Today's target is a PaaI family thioesterase from Alkalicoccobacillus, and the chain shown may be one domain of it. Thioesterases are enzymes that cut thioester bonds.

Here is the target's sequence: MEDTKKQTVEAQINTYVQSASKADLEILSHIVENLQQKKDSKESYLSALVNMKQTMRSGNELEMTIPIHPIIHNSLNMVHGGITATLADSAMGSLVHQLLPDGQTAVTTNLSVQYIRPGIGESLTCIASVTHQGKQLCVTEARVYNHVNKLIATAHATFAVILKK

And here is the starting binder, a minibinder of 78 residues: SAELERLKAELLAAWNKVKNSPSVSKELKDQIVEAWDDAFDAIQAARSGSGGGSEEGSEANQALIARIHRILQEVEAQ

Let's look at how this binder sits. Three helices, and it is mostly helix 2 that lies against the target, with W15 helping from helix 1. The surface it meets is built largely from loops: M78 on one side, the stretch from R117 to E122 in the middle, and N146 to K150 along the other edge.

The nonpolar contacts come first. Binder W36 rests against target M78, P118 and I120. V33 sits among I120, G121, H147 and V148, F40 covers R117 and P118, and W15 lies on G121 and E122. Around them is a ring of charge. Binder K26 pairs with E122, D37 and D41 both pair with R117, and D38 pairs with K150. D37 also hydrogen-bonds to N146. D30 is the curious one: it hydrogen-bonds to H147 and touches V148, yet its negative charge lies close to E122, which is negative too.

A word of caution before we change anything. The structures and the effects on binding all come out of a prediction model; they are presumably sensible guesses, and nobody has measured them. Each trial starts from the best design so far, which I'll call the parent.

The first trial is K29R, on helix 2. The predicted interface with the target after this mutation is plausibly as stable as before, so the parent stays as it is. K29 comes only marginally near target E122, while R29 forms a salt bridge with it. Why no gain? Perhaps because K26 already pairs with E122, so a second positive partner adds little.

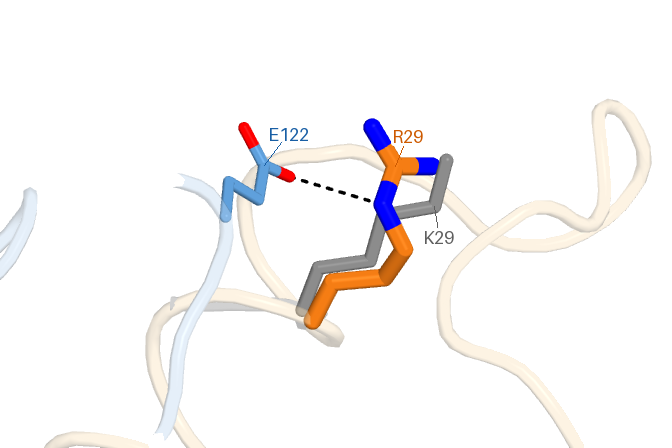
Close-up of K29R with the old side chain in gray, the new one in orange and target residue E122 in blue. Only one of the repeated predictions is pictured each time, with dashes for its possible hydrogen bonds; the discussion ignores those that don't recur across predictions.

Next, consider D37E, also on helix 2. Relative to the parent, the predicted affinity of this binder for the target is neither raised nor lowered, and D37 stays. The longer E37 keeps the salt bridge with R117, the hydrogen bond to N146 and the contact with K150, and its backbone now hydrogen-bonds to R117. Meanwhile, the neighboring D38 loses its salt bridge with K150. The charge is the same and most of the contacts are too, which probably explains the level result.

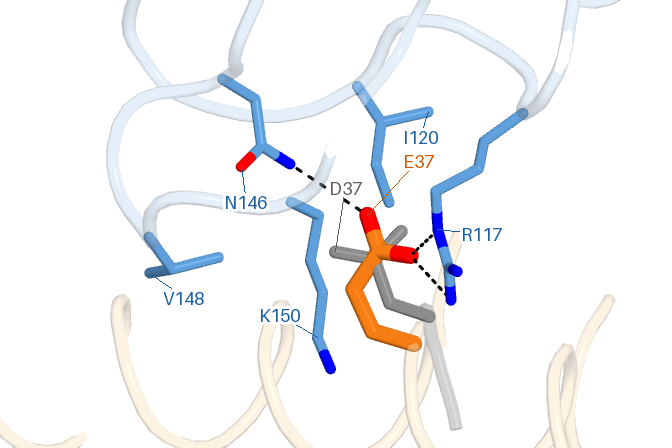
Close-up of D37E, with target residues R117, I120, N146, V148 and K150.

Now W36L, in the middle of helix 2. Predicted affinity: a decline from the parent, so W36 is kept. The tryptophan touches M78, P118 and I120; the leucine holds on to I120 alone. D37's salt bridge with R117 disappears as well. The likely reason is size: leucine is smaller and not aromatic, and it leaves two of the three target residues uncovered.

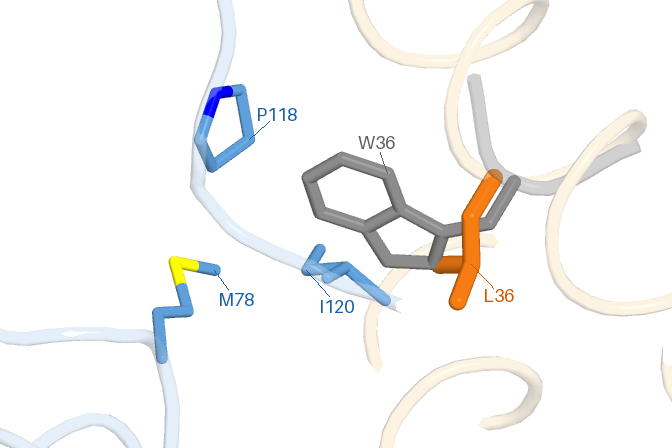
Close-up of W36L, with target residues M78, P118 and I120.

The next trial takes us to helix 3, with E76A. This mutation seems to leave the predicted affinity intact, and the parent does not change. E76 has no steady contact with the target, and neither does A76. Taking a charge away from a place that doesn't meet the target would be expected to matter little.

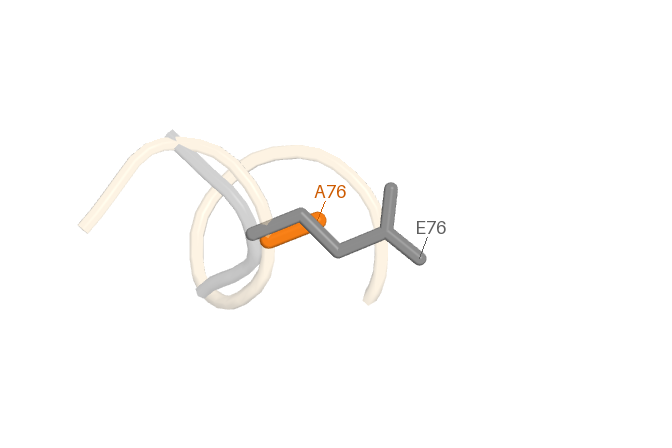
Close-up of E76A, where no target residue is close enough to be drawn.

Back to helix 2, and to that curious aspartate, with D30E. The interface with the target after this mutation is plausibly far less stable, by the model's reckoning, and D30 stays. In the parent, D30 hydrogen-bonds to H147 and touches V148, with E122 close by. With E30 the model can no longer place the binder with confidence, so there are no new contacts to read. Glutamate has the same charge and is only longer, so the extra length may be what this spot cannot take.

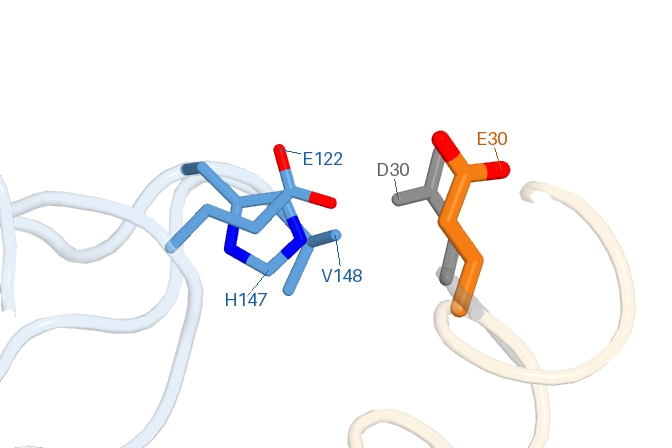
Close-up of D30E, with target residues E122, H147 and V148.

Same position, now D30A. Relative to the parent, the predicted affinity for the target is lowered, and by a lot; D30 remains. Alanine takes away the negative charge that sits near E122, which might sound like a relief. But it also takes away the side chain that bonds to H147, and again the model finds no placement it trusts. The lost hydrogen bond plausibly outweighs any relief from the repulsion.

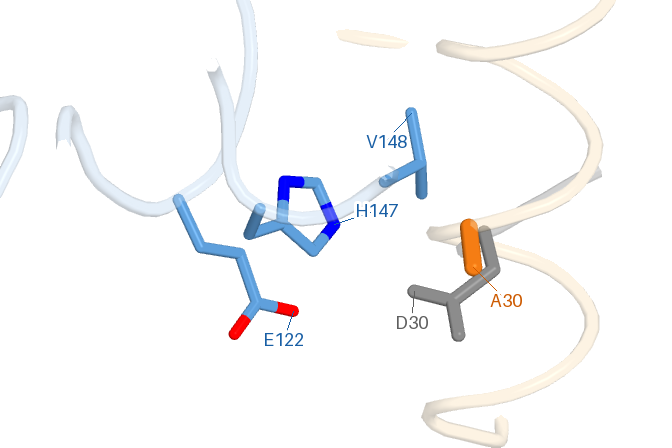
Close-up of D30A, with target residues E122, H147 and V148.

And once more at this position, D30L. Predicted affinity: a steep decline from the parent, which therefore keeps its aspartate. Leucine offers a larger nonpolar side chain, with V148 nearby, but it cannot make a side-chain hydrogen bond to H147. The binder's placement is uncertain here too. Put the three trials together, and the position seems to ask for a side chain that is both polar and short.

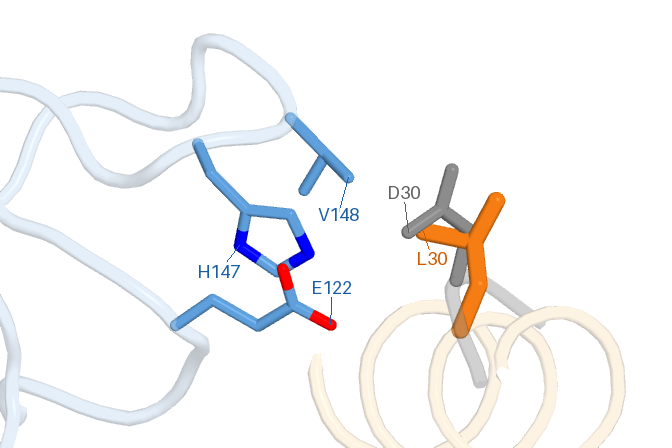
Close-up of D30L, with target residues E122, H147 and V148.

We return to position 36, this time with W36F. The mutation seems to enhance affinity, according to the model, and F36 is carried forward into a new parent. Phenylalanine touches the same three target residues as tryptophan did: M78, P118 and I120. D37 loses its salt bridge with R117, just as it does with W36L, so that loss alone cannot be what sinks the leucine. What separates the two mutations is plausibly the aromatic ring, which still covers M78 and P118. Why phenylalanine should beat tryptophan, the contacts don't say.

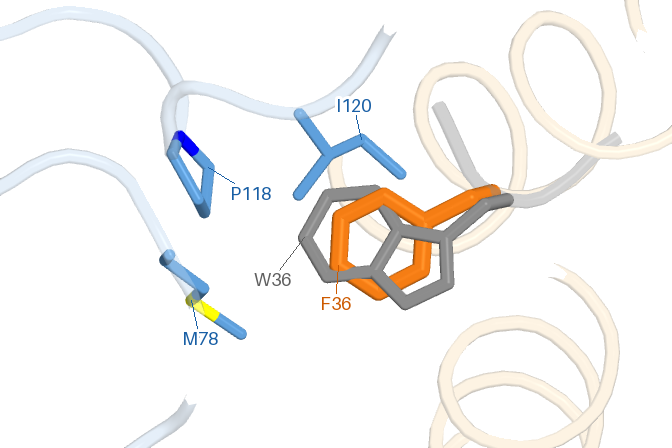
Close-up of W36F, with target residues M78, P118 and I120.

Over to helix 1, for L12F. The predicted interface with the target after this mutation is plausibly more stable, and F12 joins F36 in the parent. L12 touches only M78. F12 reaches N77, M78 and I120, and elsewhere K26 gains a salt bridge with E122. A larger, aromatic side chain covering more of a mostly nonpolar patch is the likely reason, though the new salt bridge may share in it.

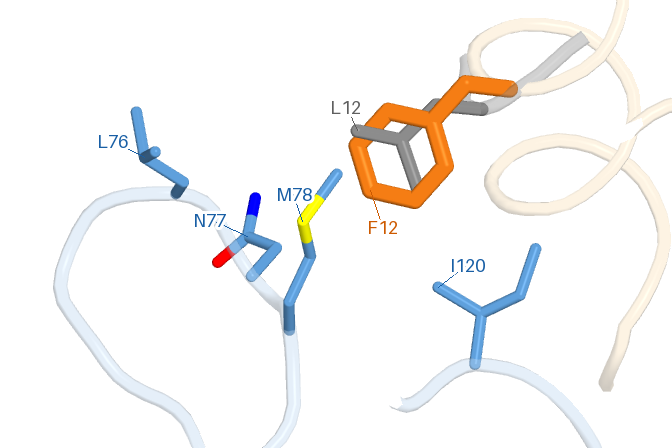
Close-up of L12F, with target residues L76, N77, M78 and I120.

With the parent changed, E76A comes round again. Relative to this new parent, the predicted affinity for the target is neither raised nor lowered, so E76 stays. As before, neither the glutamate nor the alanine makes a steady contact with the target. The position looks just as indifferent with F12 and F36 in place, as you might expect of a side chain that stays clear of the interface.

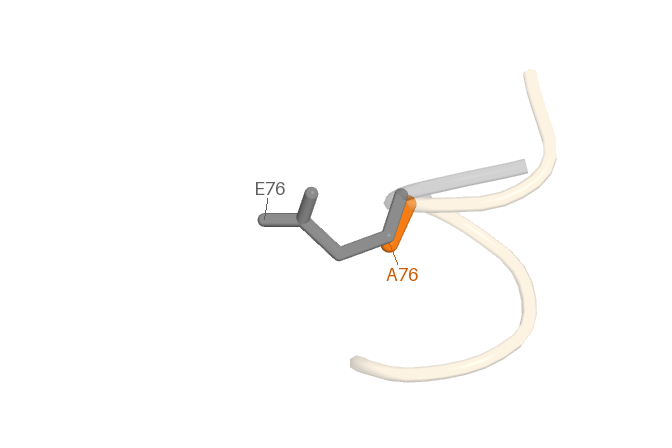
Close-up of E76A in the newer parent, again with no target residue close enough to be drawn.

Now S48A, at the far end of helix 2. Predicted affinity: no departure from the parent, which keeps its serine. Neither S48 nor A48 has a steady contact with the target. The change swaps a small polar side chain for a small nonpolar one, away from the interface, so a flat result is unsurprising.

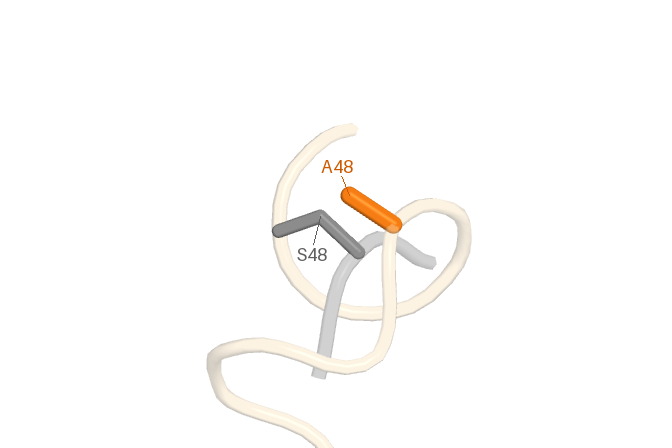
Close-up of S48A, where no target residue is close enough to be drawn.

The next mutation is F40I, on the contact face of helix 2. It seems to diminish the predicted affinity, so F40 stays. Phenylalanine lies against R117 and P118, while isoleucine keeps only P118. Both are nonpolar, so the trouble is probably that isoleucine is smaller and has no flat ring to cover the arginine.

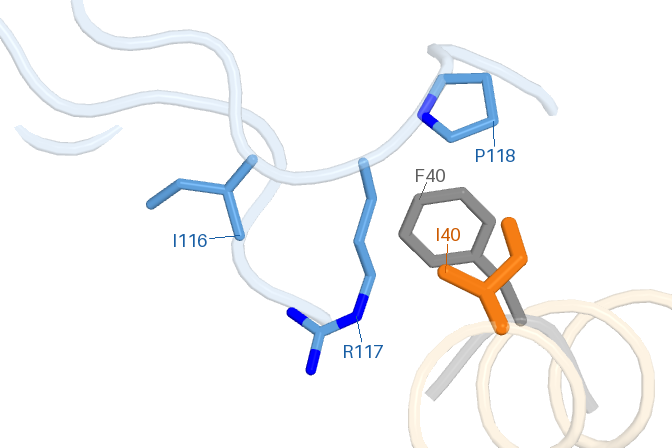
Close-up of F40I, with target residues I116, R117 and P118.

K19W takes us back to helix 1. The interface with the target after this mutation is plausibly as stable as before, in the model's view, and K19 is retained. The lysine has only a marginal contact with H73; the tryptophan settles on P70 instead. So a large aromatic side chain finds a proline, and still nothing is gained. One contact at the rim may simply be too little to count.

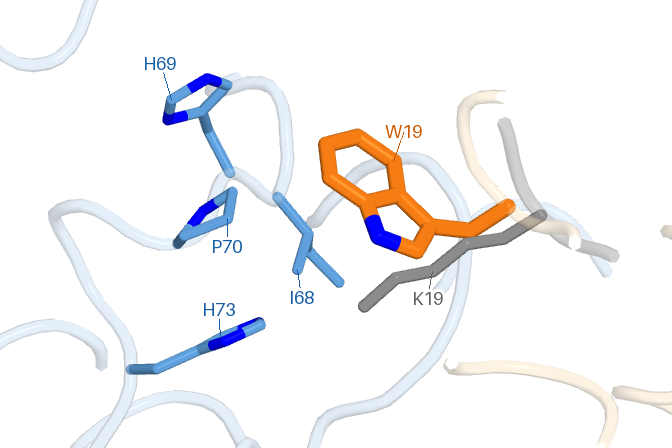
Close-up of K19W, with target residues I68, H69, P70 and H73.

Still on helix 1, consider W15S. Relative to the parent, the predicted affinity of this binder for the target is lowered, and greatly so; W15 stays. In this parent the tryptophan lies on G121, and the serine makes no steady contact at all. K19 picks up side-chain hydrogen bonds to the backbone of I68 and G121, but they don't make up for the loss. Serine is small and polar, and it probably leaves a hole where a large nonpolar surface used to be.

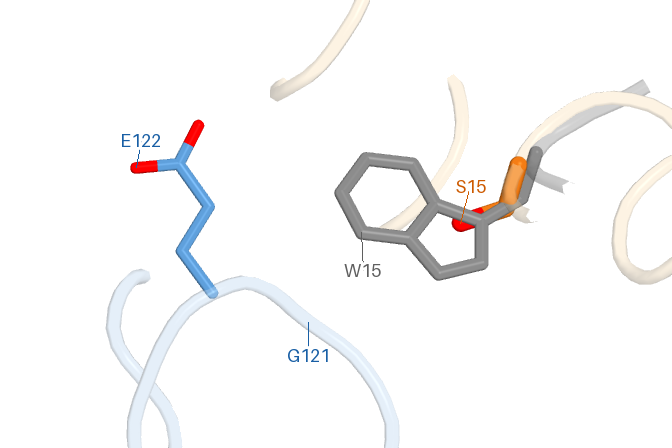
Close-up of W15S, with target residues G121 and E122.

Now V33E, in the center of helix 2. Predicted affinity: a very large decline from the parent, and V33 is kept. Valine touches I120, G121, H147 and V148. With glutamate there, the model loses its confident placement, so the new contacts can't be read. The likely reason is that a charged side chain is a poor fit for a spot lined partly by isoleucine and valine.

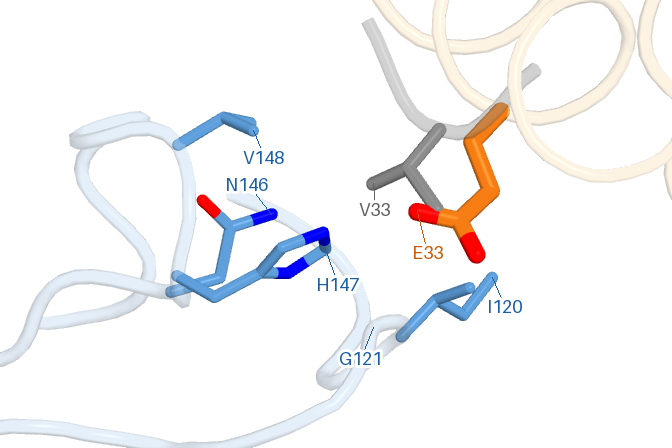
Close-up of V33E, with target residues I120, G121, N146, H147 and V148.

Then D37M, a second look at position 37. The mutation seems to enhance the predicted affinity, and M37 goes into the parent. In this parent D37 touches R117 and K150 and hydrogen-bonds to N146. Methionine gives up that hydrogen bond, keeps both contacts and adds P118. It is surprising to drop a negative charge beside two positive residues and come out ahead. A plausible reading is that a long, nonpolar side chain covers more here than the aspartate did.

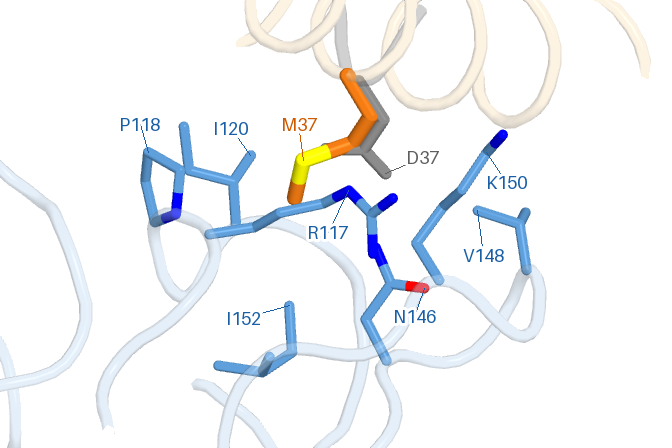
Close-up of D37M, with target residues R117, P118, I120, N146, V148, K150 and I152.

That is where the run ends, and the best design is this parent, with L12F, W36F and D37M together. The model expects it to bind far better than the starting design, and it is confident of the interface.

The final binder's sequence: SAELERLKAELFAAWNKVKNSPSVSKELKDQIVEAFMDAFDAIQAARSGSGGGSEEGSEANQALIARIHRILQEVEAQ

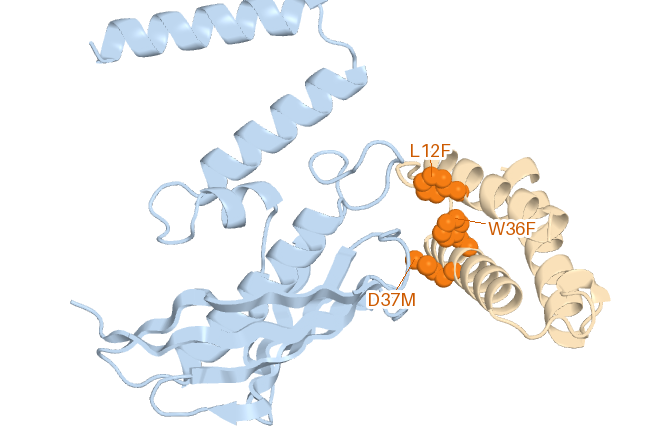
The whole final complex, with the target in pale blue, the binder in pale orange and the side chains that differ from the start as orange spheres.

So what does this target want from a binder, as far as the predictions can tell us?

It wants a nonpolar, largely aromatic strip along helices 1 and 2. F12 covers L76, N77, M78 and I120; F36 covers P118 and I120; F40 covers R117 and P118; W15 lies on I120 and G121. At 36 and 40, the smaller aliphatic side chains we tried are predicted to be worse, and at 15 a serine is much worse. V33 belongs to this strip too, and a charge there is strongly disfavored.

It wants one precise polar contact, D30 to H147. A longer acid, a small nonpolar residue and a larger one are all predicted to fail badly there, so leave that aspartate alone.

Around the strip it accepts charge: K26 with E122, D38 with K150, D41 with R117. Those three were never mutated, so their worth is only inferred from the contacts. Position 37 warns us against adding charge by reflex, since the predictions favor methionine over aspartate even beside R117 and K150. Likewise, an extra salt bridge to E122 from position 29 brings no predicted gain.

Finally, don't expect much from positions 48 and 76, which stay clear of the target, or from a tryptophan at 19. The predictions favor spending mutations on the central strip: fill it with nonpolar side chains, aromatic ones at 12, 36 and 40, and keep D30 as it is.